Designing a minibinder for an Achromobacter response regulator

A binder at this site has three kinds of chemistry to satisfy at once: a strand whose backbone offers hydrogen bonds, greasy helical surfaces beside it, and positively charged arginines nearby. The target is a response regulator from Achromobacter, or possibly one domain of it. All structures and binding effects here are computed, and none has been measured.

Target: MAEPAIAAMFEAAAGNRPAPLVAFIDDDDELRRANVQTLKLRGIEVQAHASARGALATLNRDFDGVVVTDIRMPDIDGLQLFQRLRAIGLPPEKWSSLK

Starting binder: SLEVISEEELERRFEEMMRRAESIAEEVEREARERGEELVAHVMFAVLLTKRGLRIAYFVLGPNGEPLEMDVFEALRAQ

Folding the sequences together gives this model.
Amino acid sequence: MAEPAIAAMFEAAAGNRPAPLVAFIDDDDELRRANVQTLKLRGIEVQAHASARGALATLNRDFDGVVVTDIRMPDIDGLQLFQRLRAIGLPPEKWSSLK
Amino acid sequence: SLEVISEEELERRFEEMMRRAESIAEEVEREARERGEELVAHVMFAVLLTKRGLRIAYFVLGPNGEPLEMDVFEALRAQ
């Protein structure tokens, strides 16, 4: 069964960007498979990972897409994961944010 | 309008988003336990990472995938 929340999360993150690649990270095998199926049915290319370390080993500077992750997994450090994801892109010296 | 922020402020805002999401999840789970129920909330982050910027969304989800809370933060690469 498709999970409506995963589609909303993708849309919230992707904004107006066309059909991006998704790196999906979740150590719950059943939930991971269901969400991957939902995204694939929507025509979204998905790379699934059972752990943050496995995902980070395959992500590189050419990754251009959405990373979706459950941060309540064992052994995940949410801040460390964020810092590594940001480092994959070319980090800017300044950022602008919408208030 | 856009606000210029540093990398350090960006990290602080991400940490704050994580803390808020965890706090909401824990509150929902605590309230369920007070009713004699065991409920596990899921905290999901979705990060769009591009050369032009990043956008972060989080969801606190109930056991049936229903959204309990969400927020979105967007930062664009400044010149």

The 79-residue binder pairs its first strand with target G65, V67, T69 and I71. Its helix lies across target L79 and F82, and its second strand covers target M9 and A12. Each design is compared with the reference, the best binder so far, and its changes are kept only if it becomes the new reference.

The first design is V43→L/T50→I, both in the first strand. V43 pairs with the backbone of target I71 and rests against I71 and R72, while T50 grazes target R17 and D64. With these changes applied, predicted binding is reduced. The model finds no reliable placement for the binder, so contacts cannot tell us why.

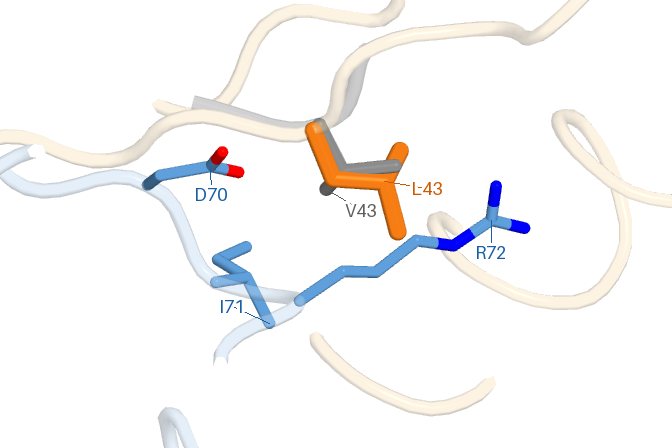
V43→L near target D70, I71 and R72, with the old side chain gray, the new one orange and target residues blue. Throughout, dashed lines are the polar contacts of just the one model drawn; the text counts only contacts that most of the models share.

F14→N/F59→Y alters two aromatic residues: F14 lies against target L79 and F82, and F59 against target A8, M9 and A12. Upon these changes, the complex is predicted to form far less readily. No dependable pose emerges. Both changes bring polar groups to nonpolar surfaces, which is probably costly.

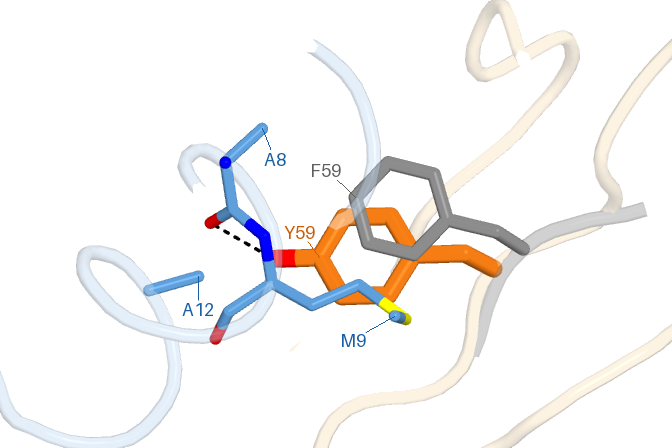
F59→Y beside target A8, M9 and A12.

In A46→G/L49→P, the old alanine touches target M9, and the leucine touches target L85 and pairs with G65. If these changes are built in, the target is expected to find the binder a looser partner. G46 only brushes target V67 and V68, and the P49 backbone bonds to target R17. Glycine and proline are both poor strand formers, so they may unsettle the pairing strand.

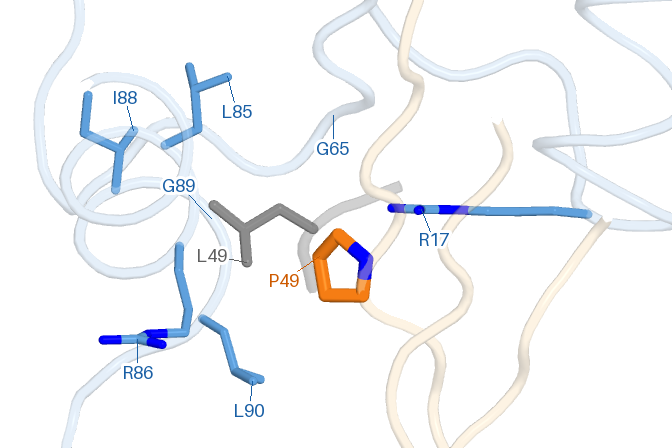
L49→P with target R17, G65 and L85.

M44→H/T50→I replaces a methionine nestled among target M9, F24, T69 and D70, along with the peripheral threonine. Predicted binding after these changes: reduced. The binder's placement is uncertain, but a rigid, polar histidine may fit poorly where a flexible methionine sits.

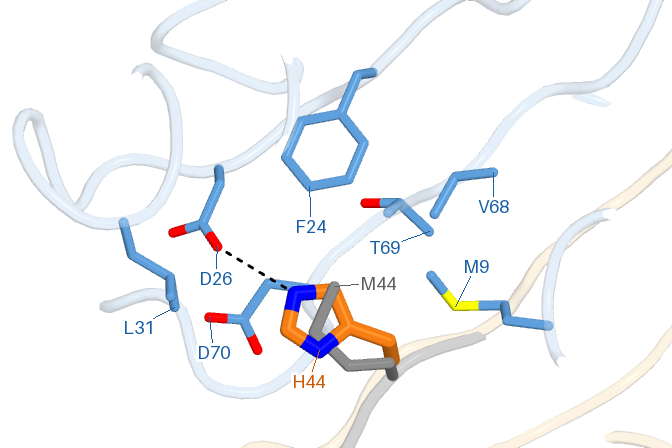
M44→H among target M9, F24, T69 and D70.

E7→I/E29→Y swaps two helix glutamates that form salt bridges with target R86 and R72, respectively. With this pair applied, modelled binding is greatly reduced, and no convincing complex appears. Losing charge partners at both ends of the helix is a plausible cause.

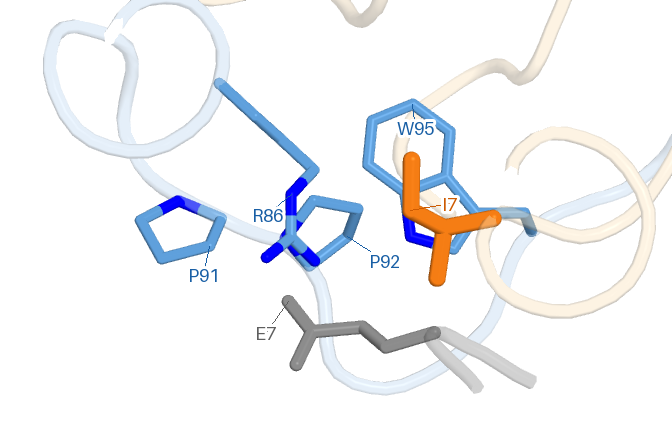
E7→I, overlaid on the reference pose, near target R86 and W95.

L49→M/L54→V revisits L49, with its contacts to target G65 and L85, and shortens L54, which leans on target F82 and W95 from the second strand. Upon these changes, the complex is predicted to form far more readily, and this design becomes the reference. M49 reaches target F82 and R86, although the G65 backbone bond is gone and V54 has no lasting contact. A flexible methionine may settle better here, perhaps using room left by the smaller valine, but neither change is tested alone.

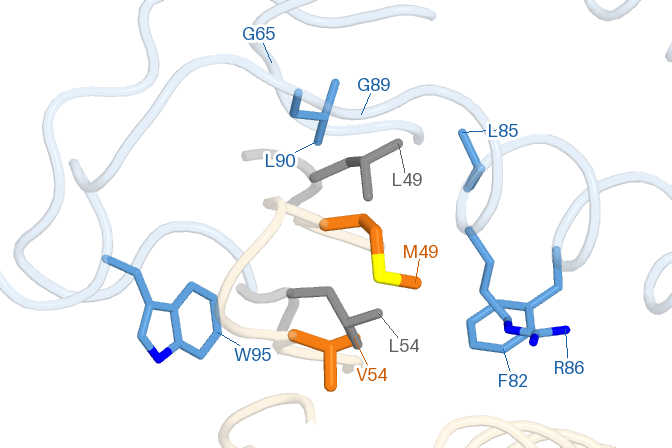
L49→M/L54→V with target F82, L85, R86 and W95.

E29→H/K51→Y changes a salt-bridge partner of target R72 and a loop lysine resting on target G89. With both built in, the target should, by prediction, find the binder a far looser partner. There is no trustworthy pose to inspect, though a mostly neutral histidine is unlikely to replace glutamate's attraction to arginine.

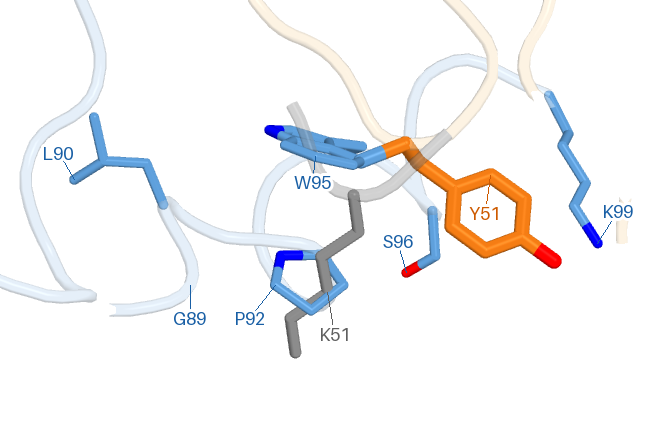
K51→Y near target G89, L90 and W95.

E26→P/V72→I involves two light contacts: helix residue E26 with target R72, and third-strand V72 with target A12. Computed binding after these changes: much reduced. The binder cannot be placed reliably. Proline lacks the backbone hydrogen that a helix relies on, so the damage may be to the binder's own fold.

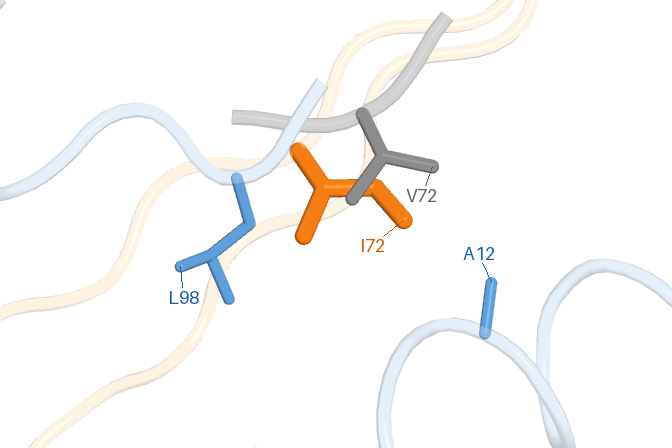
V72→I with target A12 and L98.

E7→D/R77→S centers on target R86. E7 forms a salt bridge with it, while the binder's R77 bonds to its backbone and brings a like charge close. With these changes applied, predicted binding is reduced. D7 keeps the bridge, but S77 hardly reaches the arginine. Relief from repulsion may not repay the lost hydrogen bond, or the shorter acid may fit less well.

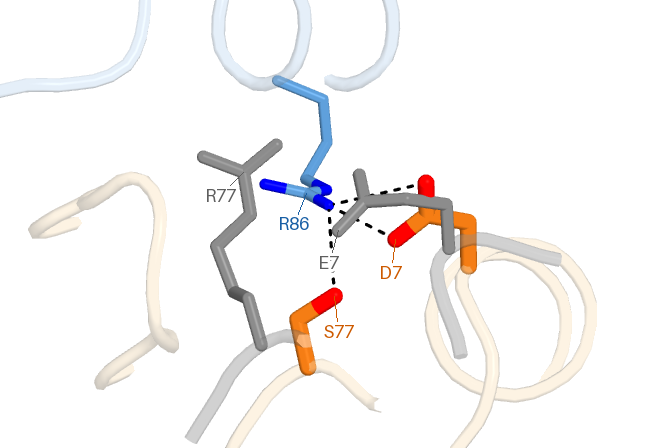
E7→D/R77→S around target R86.

L2→K/V72→R replaces a leucine with no lasting target contact and the valine that skims target A12. Upon these changes, the modelled complex forms far less readily. No clear pose results, and the old contacts explain little. Added positive charge may be unwelcome near the target's arginines.

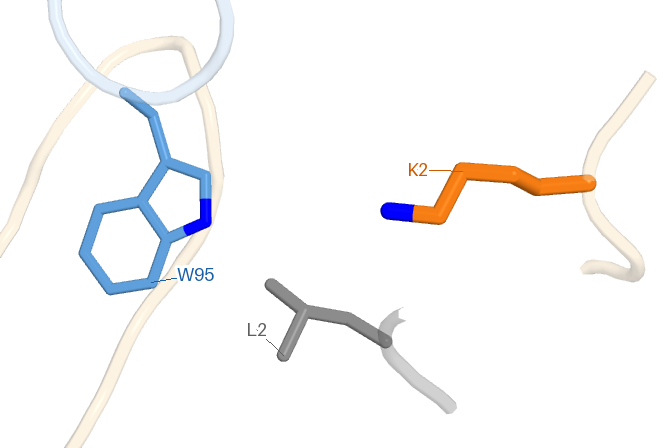
L2→K, overlaid on the reference pose, near target W95.

M18→Q/A25→E alters the helix, where M18 covers target I71, G78 and L79 and A25 just reaches target R72. If these changes are made, the target is expected to find the binder a much looser partner. Q18 keeps only I71. E25 gains a salt bridge to R72, but the binder's E22, E29 and A41 lose their bonds to it. The new acid seems to displace existing partners while nonpolar coverage shrinks.

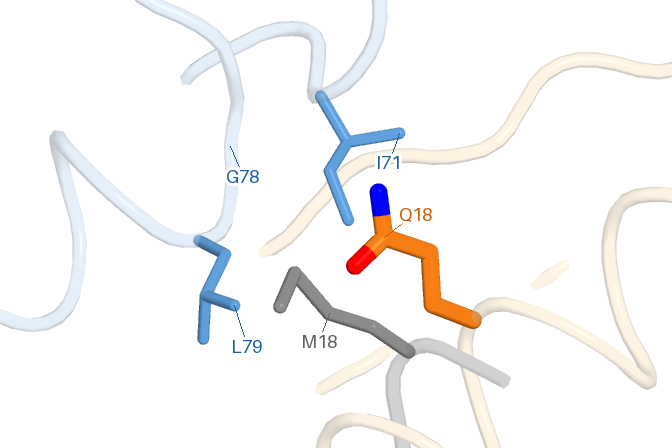
M18→Q beside target I71, G78 and L79.

E29→Y/M49→W puts aromatic rings in place of the glutamate paired with target R72 and the methionine against target F82 and R86. Predicted binding after these changes: sharply reduced. The pose is unresolved. Tryptophan may be too bulky for its site, and tyrosine cannot form a salt bridge.

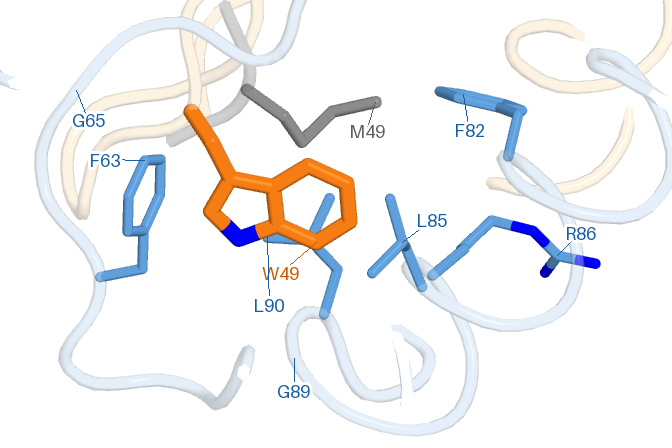
M49→W among target F82, L85 and R86.

R52→Y/F59→L changes a loop arginine with no lasting target contact and the ring lying on target A8, M9 and A12. With this pair applied, predicted binding is enhanced, and the design becomes the reference. Y52 also makes no steady contact, while L59 meets target A5, I6 and M9. Nearby, the binder's L61 moves onto target A2 and I6, and its G65 pairs with the backbone of A2. The smaller leucine may let the target's first helix nestle closer, though removing a positive charge could also contribute.

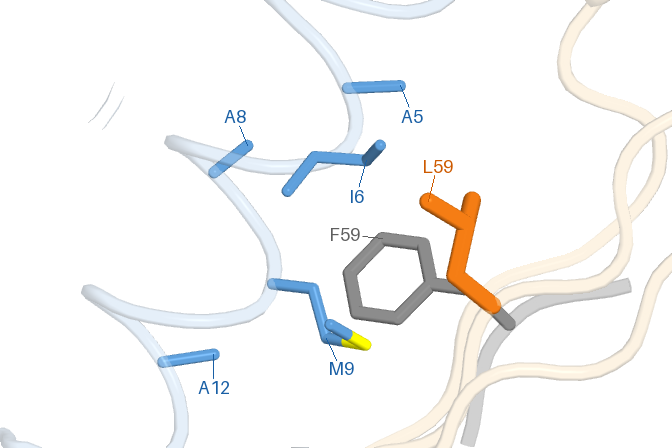
F59→L with target A5, I6, A8, M9 and A12.

V43→E/P67→L alters the strand valine against target I71 and R72 and a loop proline against target M1 and A5. Upon these changes, the complex is predicted to form far less readily. E43 keeps the backbone pairing and bridges to R72, but the binder shifts, E22 loses its own bridge and L67 makes no lasting contact. Again, an extra acid appears to compete for an arginine that already has partners.

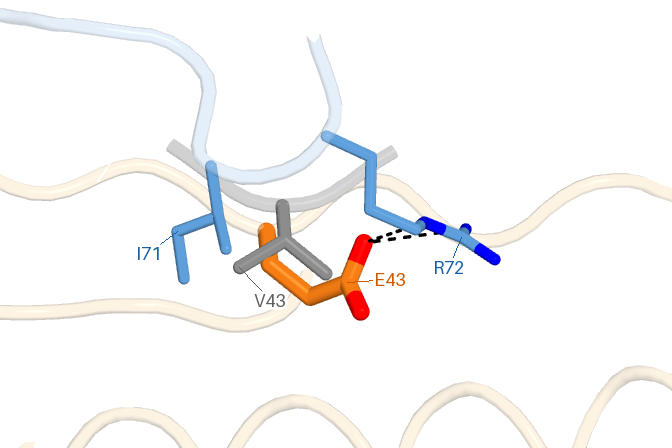
V43→E beside target I71 and R72.

E29→W/I56→F enlarges the glutamate paired with target R72 and a second-strand isoleucine touching target F82. With both built in, the binder is expected to be a far looser partner. W29 lies against R72 without a salt bridge, F56 loses F82, and in the shifted pose E7 no longer bridges to target R86. The added bulk probably disturbs how the whole binder sits.

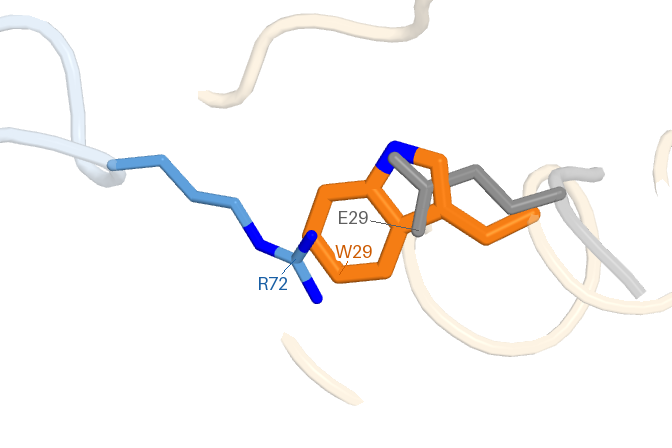
E29→W near target R72, with the old binder overlaid on the new pose.

F14→S/R77→V replaces the ring on target L79 and F82 and the arginine that now bonds to the backbone of target R86 and I88 and touches L90. Modelled binding after these changes: greatly reduced. S14 retains only F82, V77 meets target W95 instead, and E11 loses its packing against target L79 and Q83. Lost nonpolar coverage and lost hydrogen bonds could both be responsible.

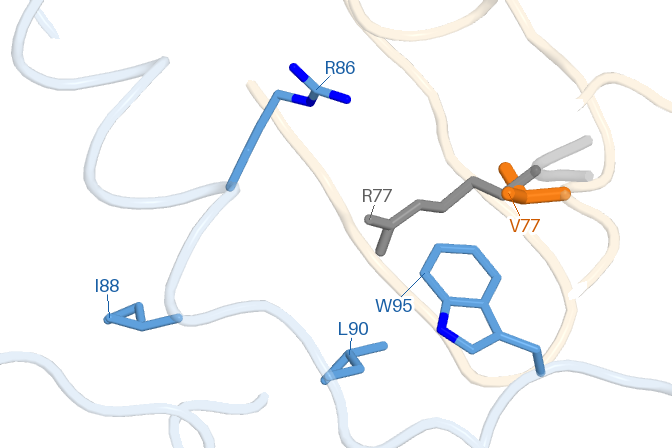
R77→V with target R86, I88, L90 and W95.

A46→R/L61→I changes the small residue facing target M9 and the leucine on target A2 and I6. With these changes applied, predicted binding falls steeply. No reliable pose is found, but a long, charged arginine probably cannot fit where alanine does.

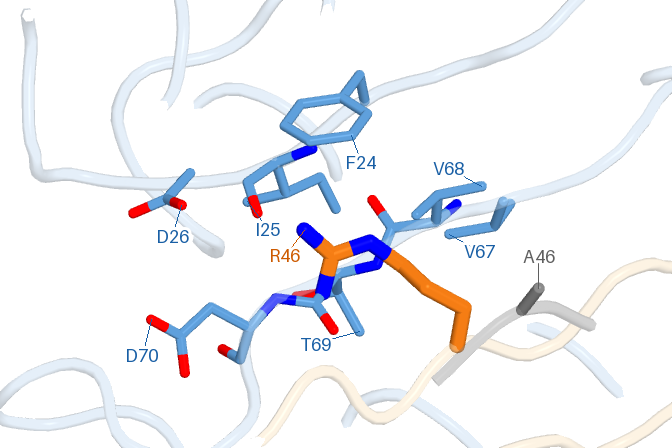
A46→R, overlaid on the reference pose, near target F24, V67, V68 and T69.

The best design overall carries L49→M/R52→Y/L54→V/F59→L. It is predicted to bind far better than the starting binder, with a confidently modelled interface.

Final binder: SLEVISEEELERRFEEMMRRAESIAEEVEREARERGEELVAHVMFAVLMTKYGVRIAYLVLGPNGEPLEMDVFEALRAQ

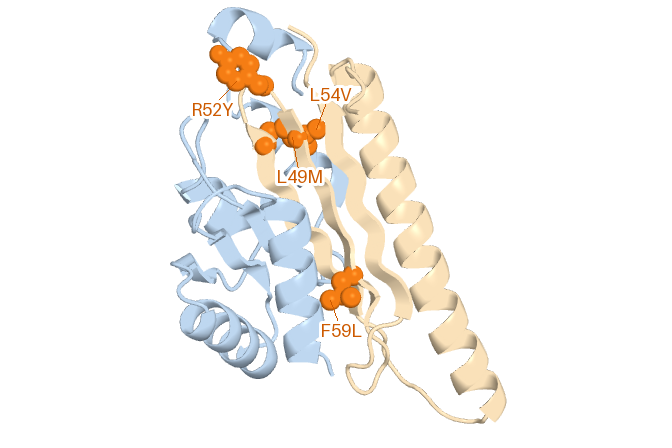
The final complex, with the target pale blue, the binder pale orange and side chains that differ from the start as orange spheres.

The predictions favor a binder whose strand pairs with target V67, T69 and I71 through positions 47, 45 and 43, with valine at 43, methionine at 44 and a small alanine at 46. On one side, they favor large nonpolar residues at binder positions 14 and 18 over target L79 and its neighbors, and flexible M49, accompanied by V54, near target F82. On the other, leucines at 59 and 61 suit the target's first helix. Binder glutamates 7 and 11 meet target R86, glutamates 22 and 29 meet target R72, and the binder's R77 supplies hydrogen bonds to the target backbone.

Because the changes come in pairs, lessons about single positions remain inferences. Still, the predictions argue against proline in the helix or pairing strand, polar groups on the greasy patches, oversized side chains at 46, 49 or 56, replacing E29, and crowding target R72 with extra acids.